Mutations in a minibinder against bacterial shikimate kinase

The target is bacterial shikimate kinase.

Target sequence: MNIVLTGYRCSGKTTVGKILAGNLGRRLVDTDRMIEKRVGNSIEGFVSVNGWEKFREIEREIVADISSKDNMIISTGGGVVAEPENVTNLRRNGWVVWLHAAPQTIMDRMKKDERSGGARPSLTGRGACSEIEEVLNERNKWYAGSCDHRLSTDDVSPVEAAEAITRKLRAELGEG

Starting binder sequence: MSPFPRAFLRTPRARQLVALYESLERRLREVEPGSDEAVDIKVMLEIIYDGLQFPSGRFLYENQ

Modelled complex:
């Protein structure tokens, strides 16, 4: 059975996925990096020339291929679960964990990335405008509708998140 | 003029997001590069762009 990590960008999927892979002795794959390797370009570069429809065709093929394997940790691109076929494929032999982060947490993490390490915390204020929060909350509906388990990453370390996932996985398999 | 295809303008929600995107782009040109406001705007533009591509998957399929 695969472990599948979903969530918006900056939700912690890759970092938690690396720790899980090490703890469980499983291979980590990232669907976005597999796509970039397939096309020989960044996703942004590919989409600018070929469009989003072509990108989703390749994404669907990559997801179908990796979903057919076993004992993987699969870190998914933030839009993967918007395609119902991808969700079906991932759930066929996978346990889907949504790494949830609140909209303000996502935005704060994205701001830190944009500053290139010259971090100036902007953890507070009123948060984003309502339009921005609505976009993020709409994506949360995708993740909520496709996951087997939700884990908040707002207030836990990546190590703590990986341990929580491992405990939940063992409870599901052990039944006792 | 919108930089987005007319297909993105199928719903009131998409039109609202495109208008906001264009307003933020104009504001970004006026602010000091690297400022806190510039960083905030860039993050908002990324989120809106993601929302226009995958508004629950609907706007791409609503154009068919």
């Amino acid at each position: 059975m695969n472990i599948v990590l979903t969530g918006y960008r900056c939700s912690g999927k890759t970092t938690v996925g690396k720790i899980l892979a090490g703890n469980l002795g499983r291979r980590l794959v990232d669907t976005d990096r597999m796509i970039e390797k397939r096309v020989g370009n960044s996703i942004e570069g590919f989409v600018s020339v070929n469009g989003w429809e072509k990108f989703r065709e390749i994404e669907r093929e990559i997801v179908a291929d990796i979903s057919s394997k076993d004992n993987m940790i699969i870190s998914t691109g933030g839009g993967v679960v918007a395609e119902p076929e991808n969700v079906t494929n991932l759930r066929r032999n996978g346990w889907v964990v949504w790494l949830h982060a609140a909209p303000q947490t996502i935005m704060d993490r994205m701001k830190k990335d944009e500053r290139s390490g010259g971090a100036r915390p902007s953890l507070t204020g009123r948060g984003a405008c309502s339009e921005i929060e609505e976009v993020l909350n709409e994506r949360n509906k995708w993740y909520a509708g496709s996951c087997d388990h939700r884990l908040s990453t707002d207030d836990v370390s990546p190590v703590e998140a990986a341990e929580a996932i491992t405990r939940k996985l063992r409870a599901e398999l052990g039944e006792g | 003029m919108s930089p987005f295809p007319r297909a993105f303008l199928r719903t009131p929600r998409a039109r609202q997001l495109v208008a906001l995107y264009e307003s933020l782009e104009r504001r970004l040109r006026e602010v000091e590069p690297g400022s806190d406001e510039a960083v905030d705007i860039k993050v908002m533009l990324e989120i809106i762009y993601d929302g226009l591509q995958f508004p629950s998957g609907r706007f791409l399929y609503e154009n068919q």

All structures and effects on binding described here are computed predictions, not laboratory measurements.

Round 1. The mutation I47Q is predicted to be severely damaging. In the starting design, I47 on the binder's third helix lies against five hydrophobic target residues: M107, M110, I132, V135 and L136. With glutamine there, the binder can no longer be placed on the target with confidence. The likely reason is that a polar amide gives up water on entering this patch and finds no hydrogen-bond partner in return. The starting design remains the current lead.

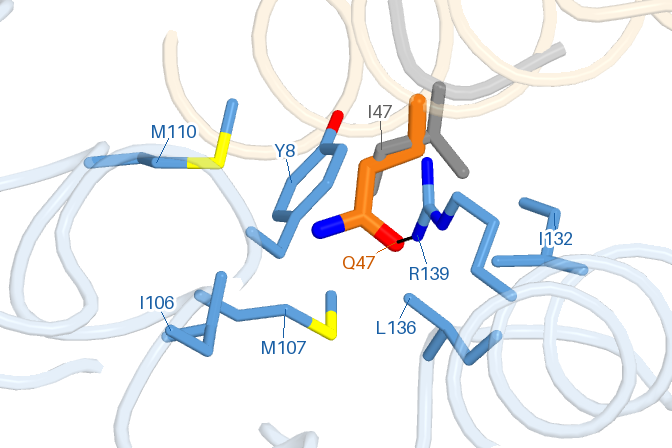
I47Q is shown with the old side chain in gray, the new one in orange and target residues, including M107, M110, I132 and L136, in blue. These views use one predicted model apiece and draw its polar contacts as dashes; the text goes by what most predictions agree on, which may be fewer bonds.

Round 2. D36Y, also on the third helix, is far inferior by the score. The aspartate forms salt bridges with target R115 and R120, whereas the tyrosine variant has no reliable binding position. A small anion suits a pair of arginines, and the lost charge, the added bulk or both may be responsible.

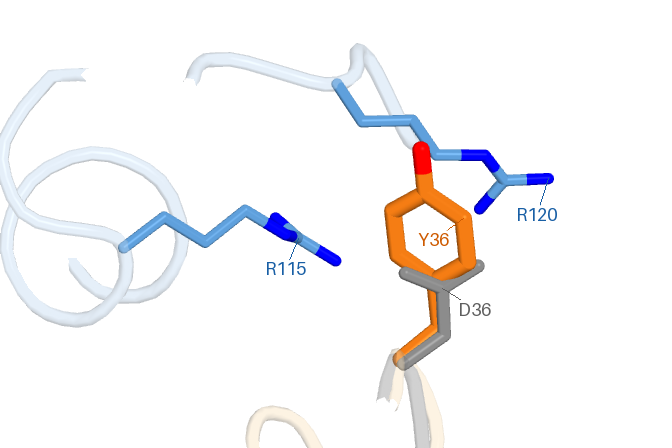
D36Y appears beside target R115 and R120, with the variant laid onto the earlier design's pose.

Round 3. On the second helix, L17V is predicted to be tolerated, but brings no gain and is not kept. The leucine touches target V135, while the shorter valine has no consistent partner. Elsewhere, binder V43 and E46 lose their packing against target M107 and M110 respectively, and binder F54 exchanges target R56 for R139. The leucine's contact seems dispensable.

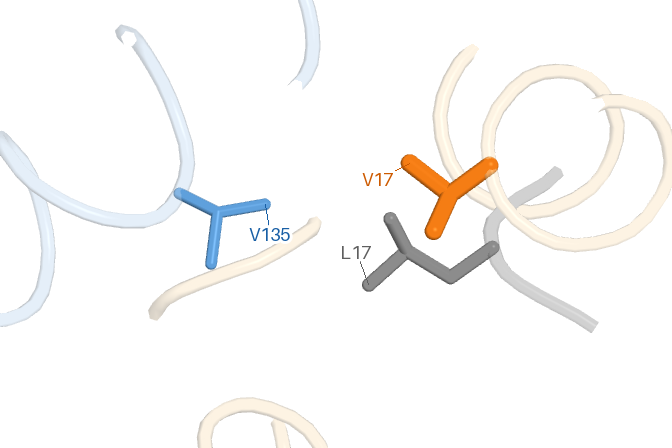
L17V is drawn next to target V135.

Round 4. R13H leaves the design about level with the current lead by the score. This second-helix arginine rests against target E134 and forms a salt bridge with it, while histidine only grazes it. The ion pair apparently contributes little, as is common where water competes for both charges.

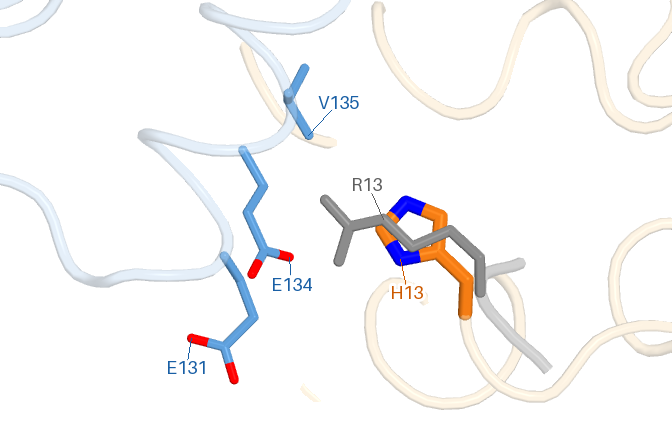
R13H is shown with target E131, E134 and V135.

Round 5. The third-helix mutation Y49R is predicted to be neutral. The tyrosine makes only marginal contact with target W52, and the arginine settles on no target residue. There seems to be little to lose here at this stage, and the new charge finds nothing to pair with.

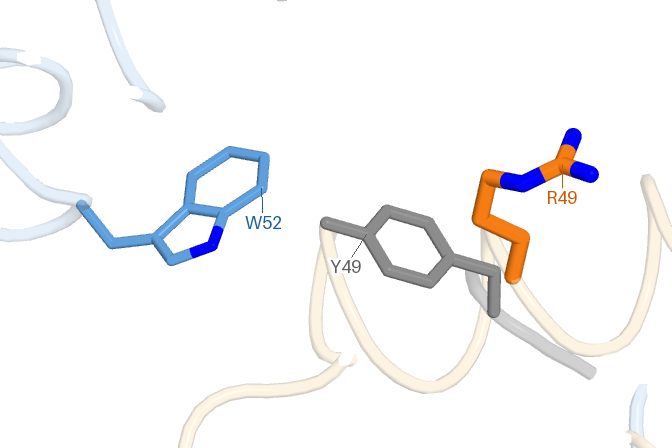
Y49R appears alongside target W52.

Round 6. F54Y, further along the same helix, is predicted to be tolerated. The phenylalanine lies against target R56, A82 and W142. The tyrosine holds none of these contacts steadily, and binder V43 also parts from target M107. The contacts do not explain why these losses cost so little. The phenylalanine stays.

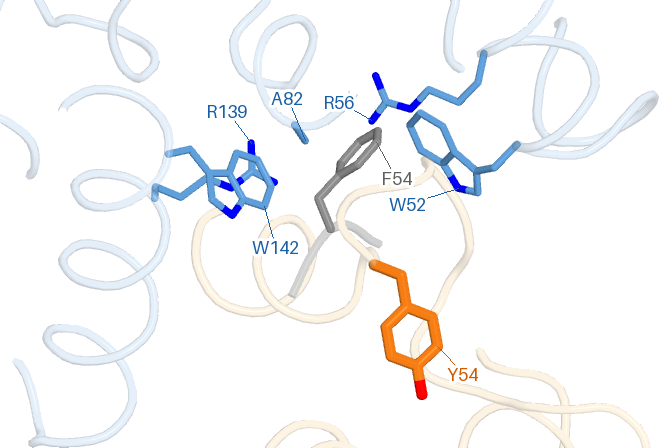
F54Y is shown among target W52, R56, A82, R139 and W142.

Round 7. By the score, V39I is neither superior nor inferior to the current lead. Both side chains sit on the third helix against target K111, E114 and R115, charged residues whose carbon stems can support hydrophobic packing. Binder F54 gains a contact with target R139, but the extra methyl group itself reaches no new partner.

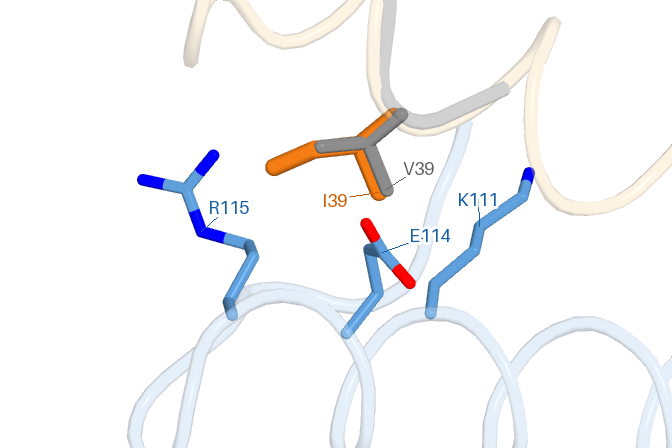
V39I is drawn with target K111, E114 and R115.

Round 8. Near the binder's C terminus, L60F is predicted to be tolerated, without benefit. The leucine has no stable contact with the target, whereas the phenylalanine reaches target W52. Two aromatic side chains can pack well together, yet an added contact need not improve a design. The starting sequence is still the current lead.

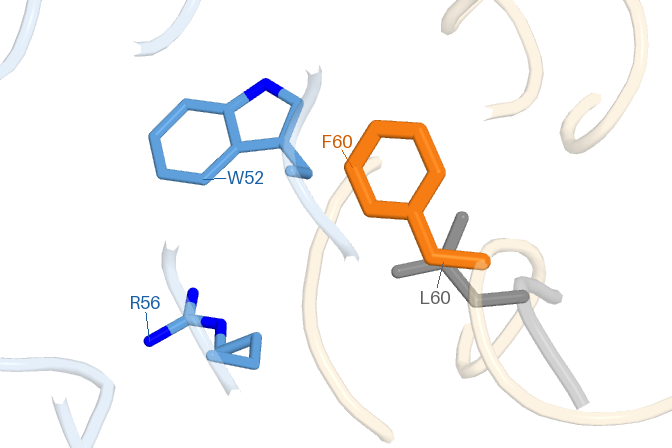
L60F is shown near target W52 and R56.

Round 9. Q53E, on the third helix, is predicted to be advantageous. Glutamine and glutamate both lean on target W52, while the neighboring binder residue F54 shifts its packing from target R56 to R139. The mutation adds a negative charge with little change in shape, which may suit the surroundings of target R56, although the contacts do not establish a cause. The Q53E design becomes the current lead.

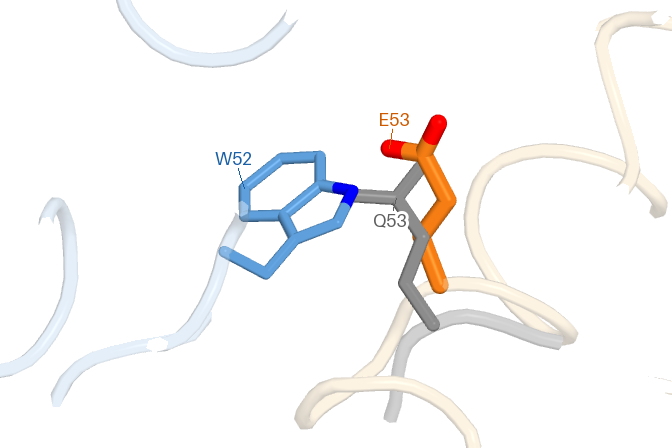
Q53E appears beside target W52.

Round 10. P55L is far superior to the current lead by the score. The proline, in the third helix, contacts target A82, while the leucine merely brushes target E138, so its own packing hardly explains the gain. Elsewhere, P3 in the binder's N-terminal loop now lies against target V47 and W52 and forms a backbone-to-backbone hydrogen bond with W52, while binder D40 loses its packing against target K111. Proline lacks the amide hydrogen that a regular helix uses, so replacing it plausibly relaxes the helix and lets the binder settle differently. The current lead now carries Q53E and P55L.

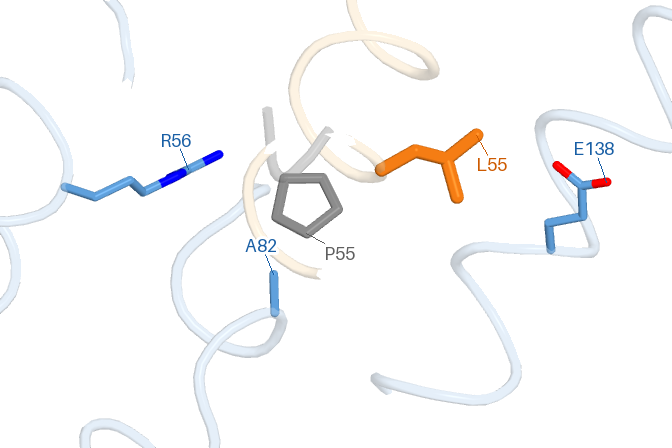
P55L is shown with target R56, A82 and E138.

Round 11. I47F is predicted to be damaging. The ring keeps the isoleucine's contacts with target M107, M110 and I132, but trades V135 and L136 for Y8 and I106. Binder I48 loses target I132, and binder R13 loses a salt bridge with target E138. Binder V43 gains target M107, and binder D40 swaps a hydrogen bond to target S122 for a salt bridge with R126. These scattered shifts suggest that the patch selects for shape as well as hydrophobicity, so the isoleucine is retained.

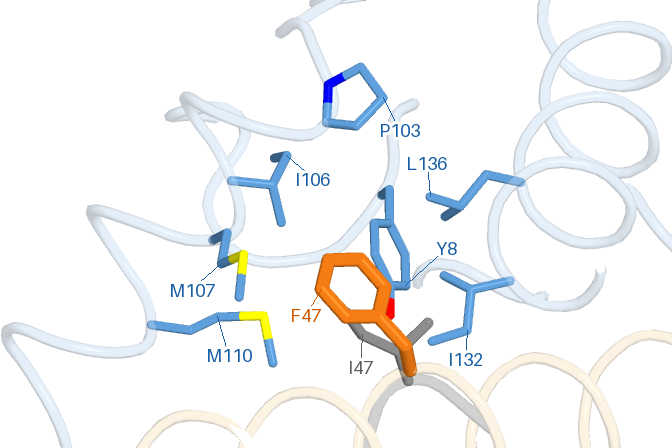
I47F is drawn among target residues including Y8, I106, M107, M110, I132 and L136.

Round 12. The third-helix mutation E46M is predicted to be tolerated, and the current lead stands. The glutamate touches target M110 and pairs with target R9, but also sits close to the like charge of target E114. Methionine keeps only the M110 contact. Removing an attraction and a repulsion together may roughly cancel out.

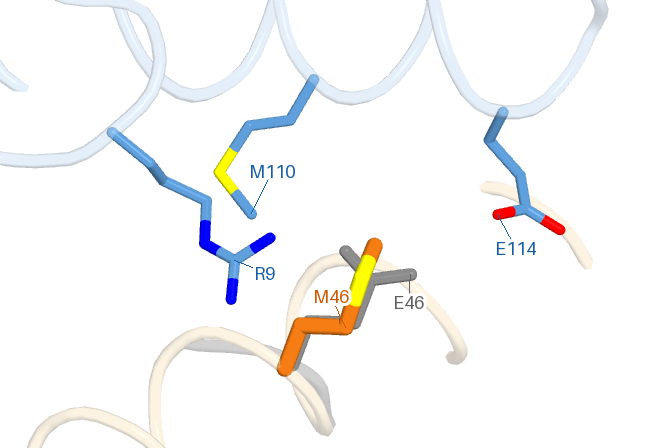
E46M appears with target R9, M110 and E114.

Round 13. L60Y makes no appreciable difference by the score. In the current lead, binder L60 rests against the target's E53, and tyrosine does the same, while binder D40 loses its hydrogen bond to target S122. As in round 8, an aromatic ring here offers no evident advantage over leucine.

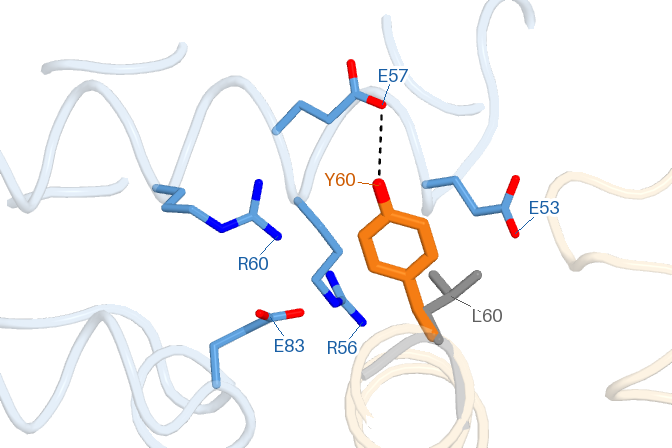
L60Y is shown near the target's E53, R56, E57, R60 and E83.

Round 14. F54W is inferior by the score. In the current lead, binder F54 nestles among target G79, V81, A82, R139 and W142, a broader set of partners than it has in the starting design. Tryptophan retains the last three but loses G79 and V81. The larger indole probably cannot seat itself as fully as the phenyl ring.

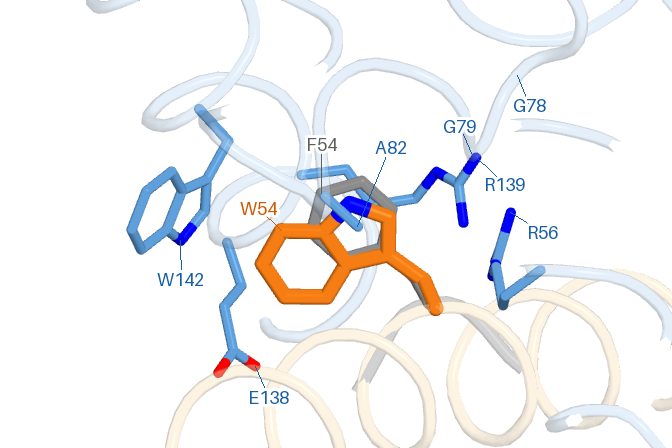
F54W is drawn with target residues including G79, A82, R139 and W142.

Round 15. At the same position, F54P is predicted to be highly damaging. Of the phenylalanine's target partners, proline keeps only W142. Binder P3 also loses its hold on target V47 and W52, including the backbone hydrogen bond. New salt bridges, from binder R13 to target E134 and from binder E53 to target R139, do not compensate. Proline removes the aromatic ring and probably distorts the helix too, which fits the absence of the same P3 contacts when position 55 is proline.

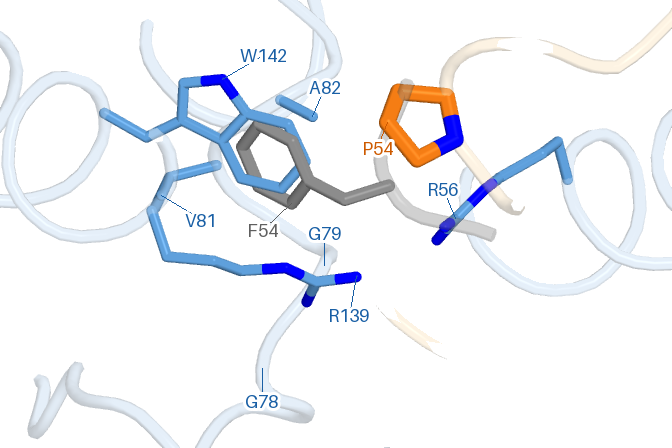
F54P appears among target residues including G79, V81, A82, R139 and W142.

Round 16. F54Y, now made alongside Q53E and P55L, is predicted to be damaging. The tyrosine stays in touch with target V81, A82 and W142 but loses G79 and R139, perhaps because its hydroxyl is hard to accommodate in a close-fitting site. The same mutation is tolerated in round 6, where the phenylalanine is less extensively engaged. A result on one background need not transfer to another.

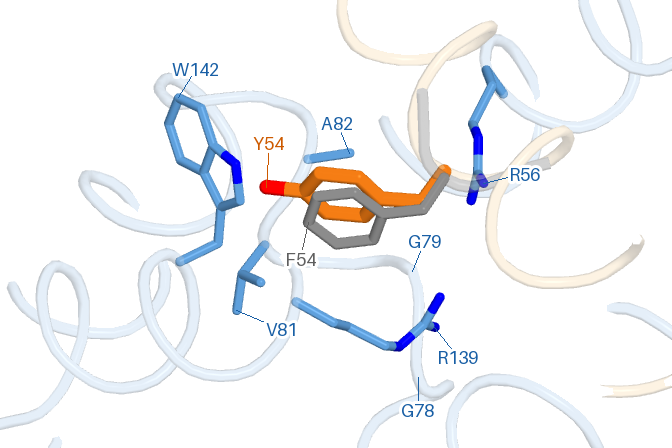
F54Y is shown with target residues including G79, V81, A82, R139 and W142.

Round 17. The binder mutation E53R is far inferior to the current lead by the score. The glutamate lies against target W52 and makes both a backbone hydrogen bond and a salt bridge with target R56. With arginine, the binder adopts a different pose, in which the new side chain pairs with the target's E53 and E83 but lies near its positively charged R56 and R60. A long cation probably conflicts with the original arrangement beside R56.

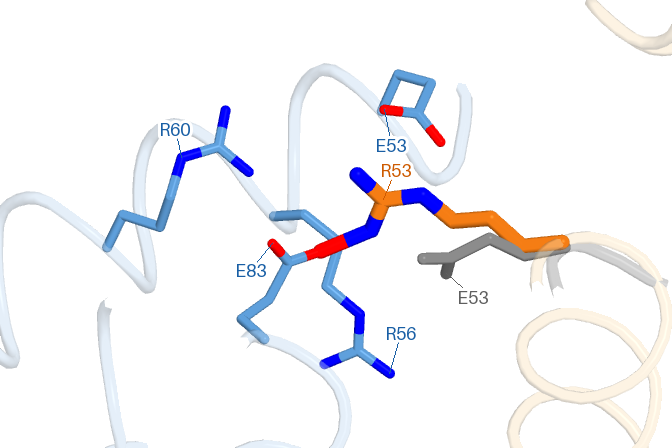
Binder E53R is shown with target E53, R56, R60 and E83, with the old binder laid onto the new pose.

Round 18. E53A, at the same binder position, is predicted to be tolerated and does not displace the current lead. Alanine preserves the contact with target W52 and the backbone hydrogen bond to target R56. The salt bridge disappears, as does the hydrogen bond from binder D40 to target S122. On this background the negative charge appears dispensable, even though replacing it with arginine is costly.

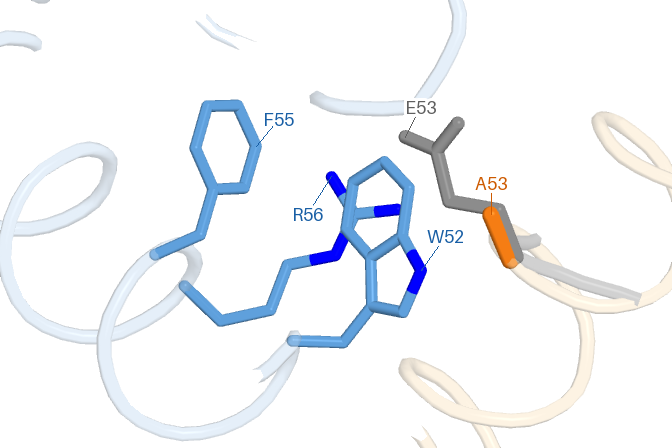
Binder E53A is drawn beside target W52, F55 and R56.

The best design overall carries Q53E and P55L. It is far superior to the starting design by the score, and its interface is predicted with confidence.

Final binder sequence: MSPFPRAFLRTPRARQLVALYESLERRLREVEPGSDEAVDIKVMLEIIYDGLEFLSGRFLYENQ

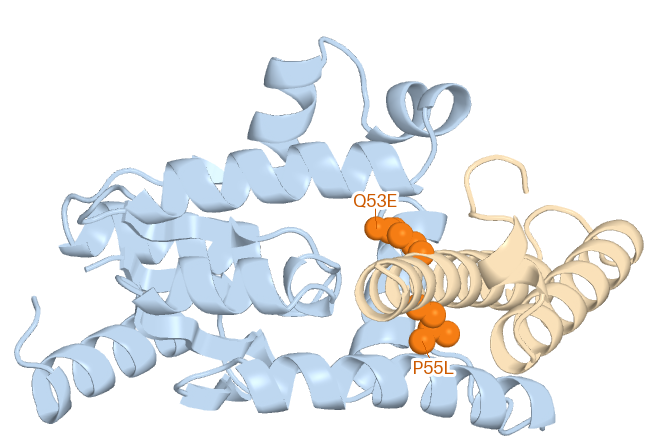
The whole final complex is shown with the target in pale blue, the binder in pale orange and the side chains changed by Q53E and P55L as orange spheres.

Against this target, the predictions favor a binder whose third helix presents two well-fitted hydrophobic side chains. Position 47 does best with isoleucine, facing target M107, M110, I132, V135 and L136. Position 54 does best with phenylalanine, facing target G79, V81, A82, R139 and W142. Leucine is strongly preferred to proline at 55, probably for the sake of the helix, and comes with contacts between binder P3 and target V47 and W52.

Around these anchors, the predictions favor aspartate at binder position 36, opposite target R115, and glutamate or alanine at 53, beside target W52 and R56. Binder D50 also engages target Y8, R9 and R139 in the modelled complex, though no round tests its importance. Binder positions 13, 17, 39, 46, 49 and 60 accept the substitutions tried without gain, but several are tested only on the starting design. The choices to avoid are a polar amide or a bulky ring at 47, tyrosine at 36, arginine at 53, an enlarged or hydroxylated ring at 54, and proline at either 54 or 55.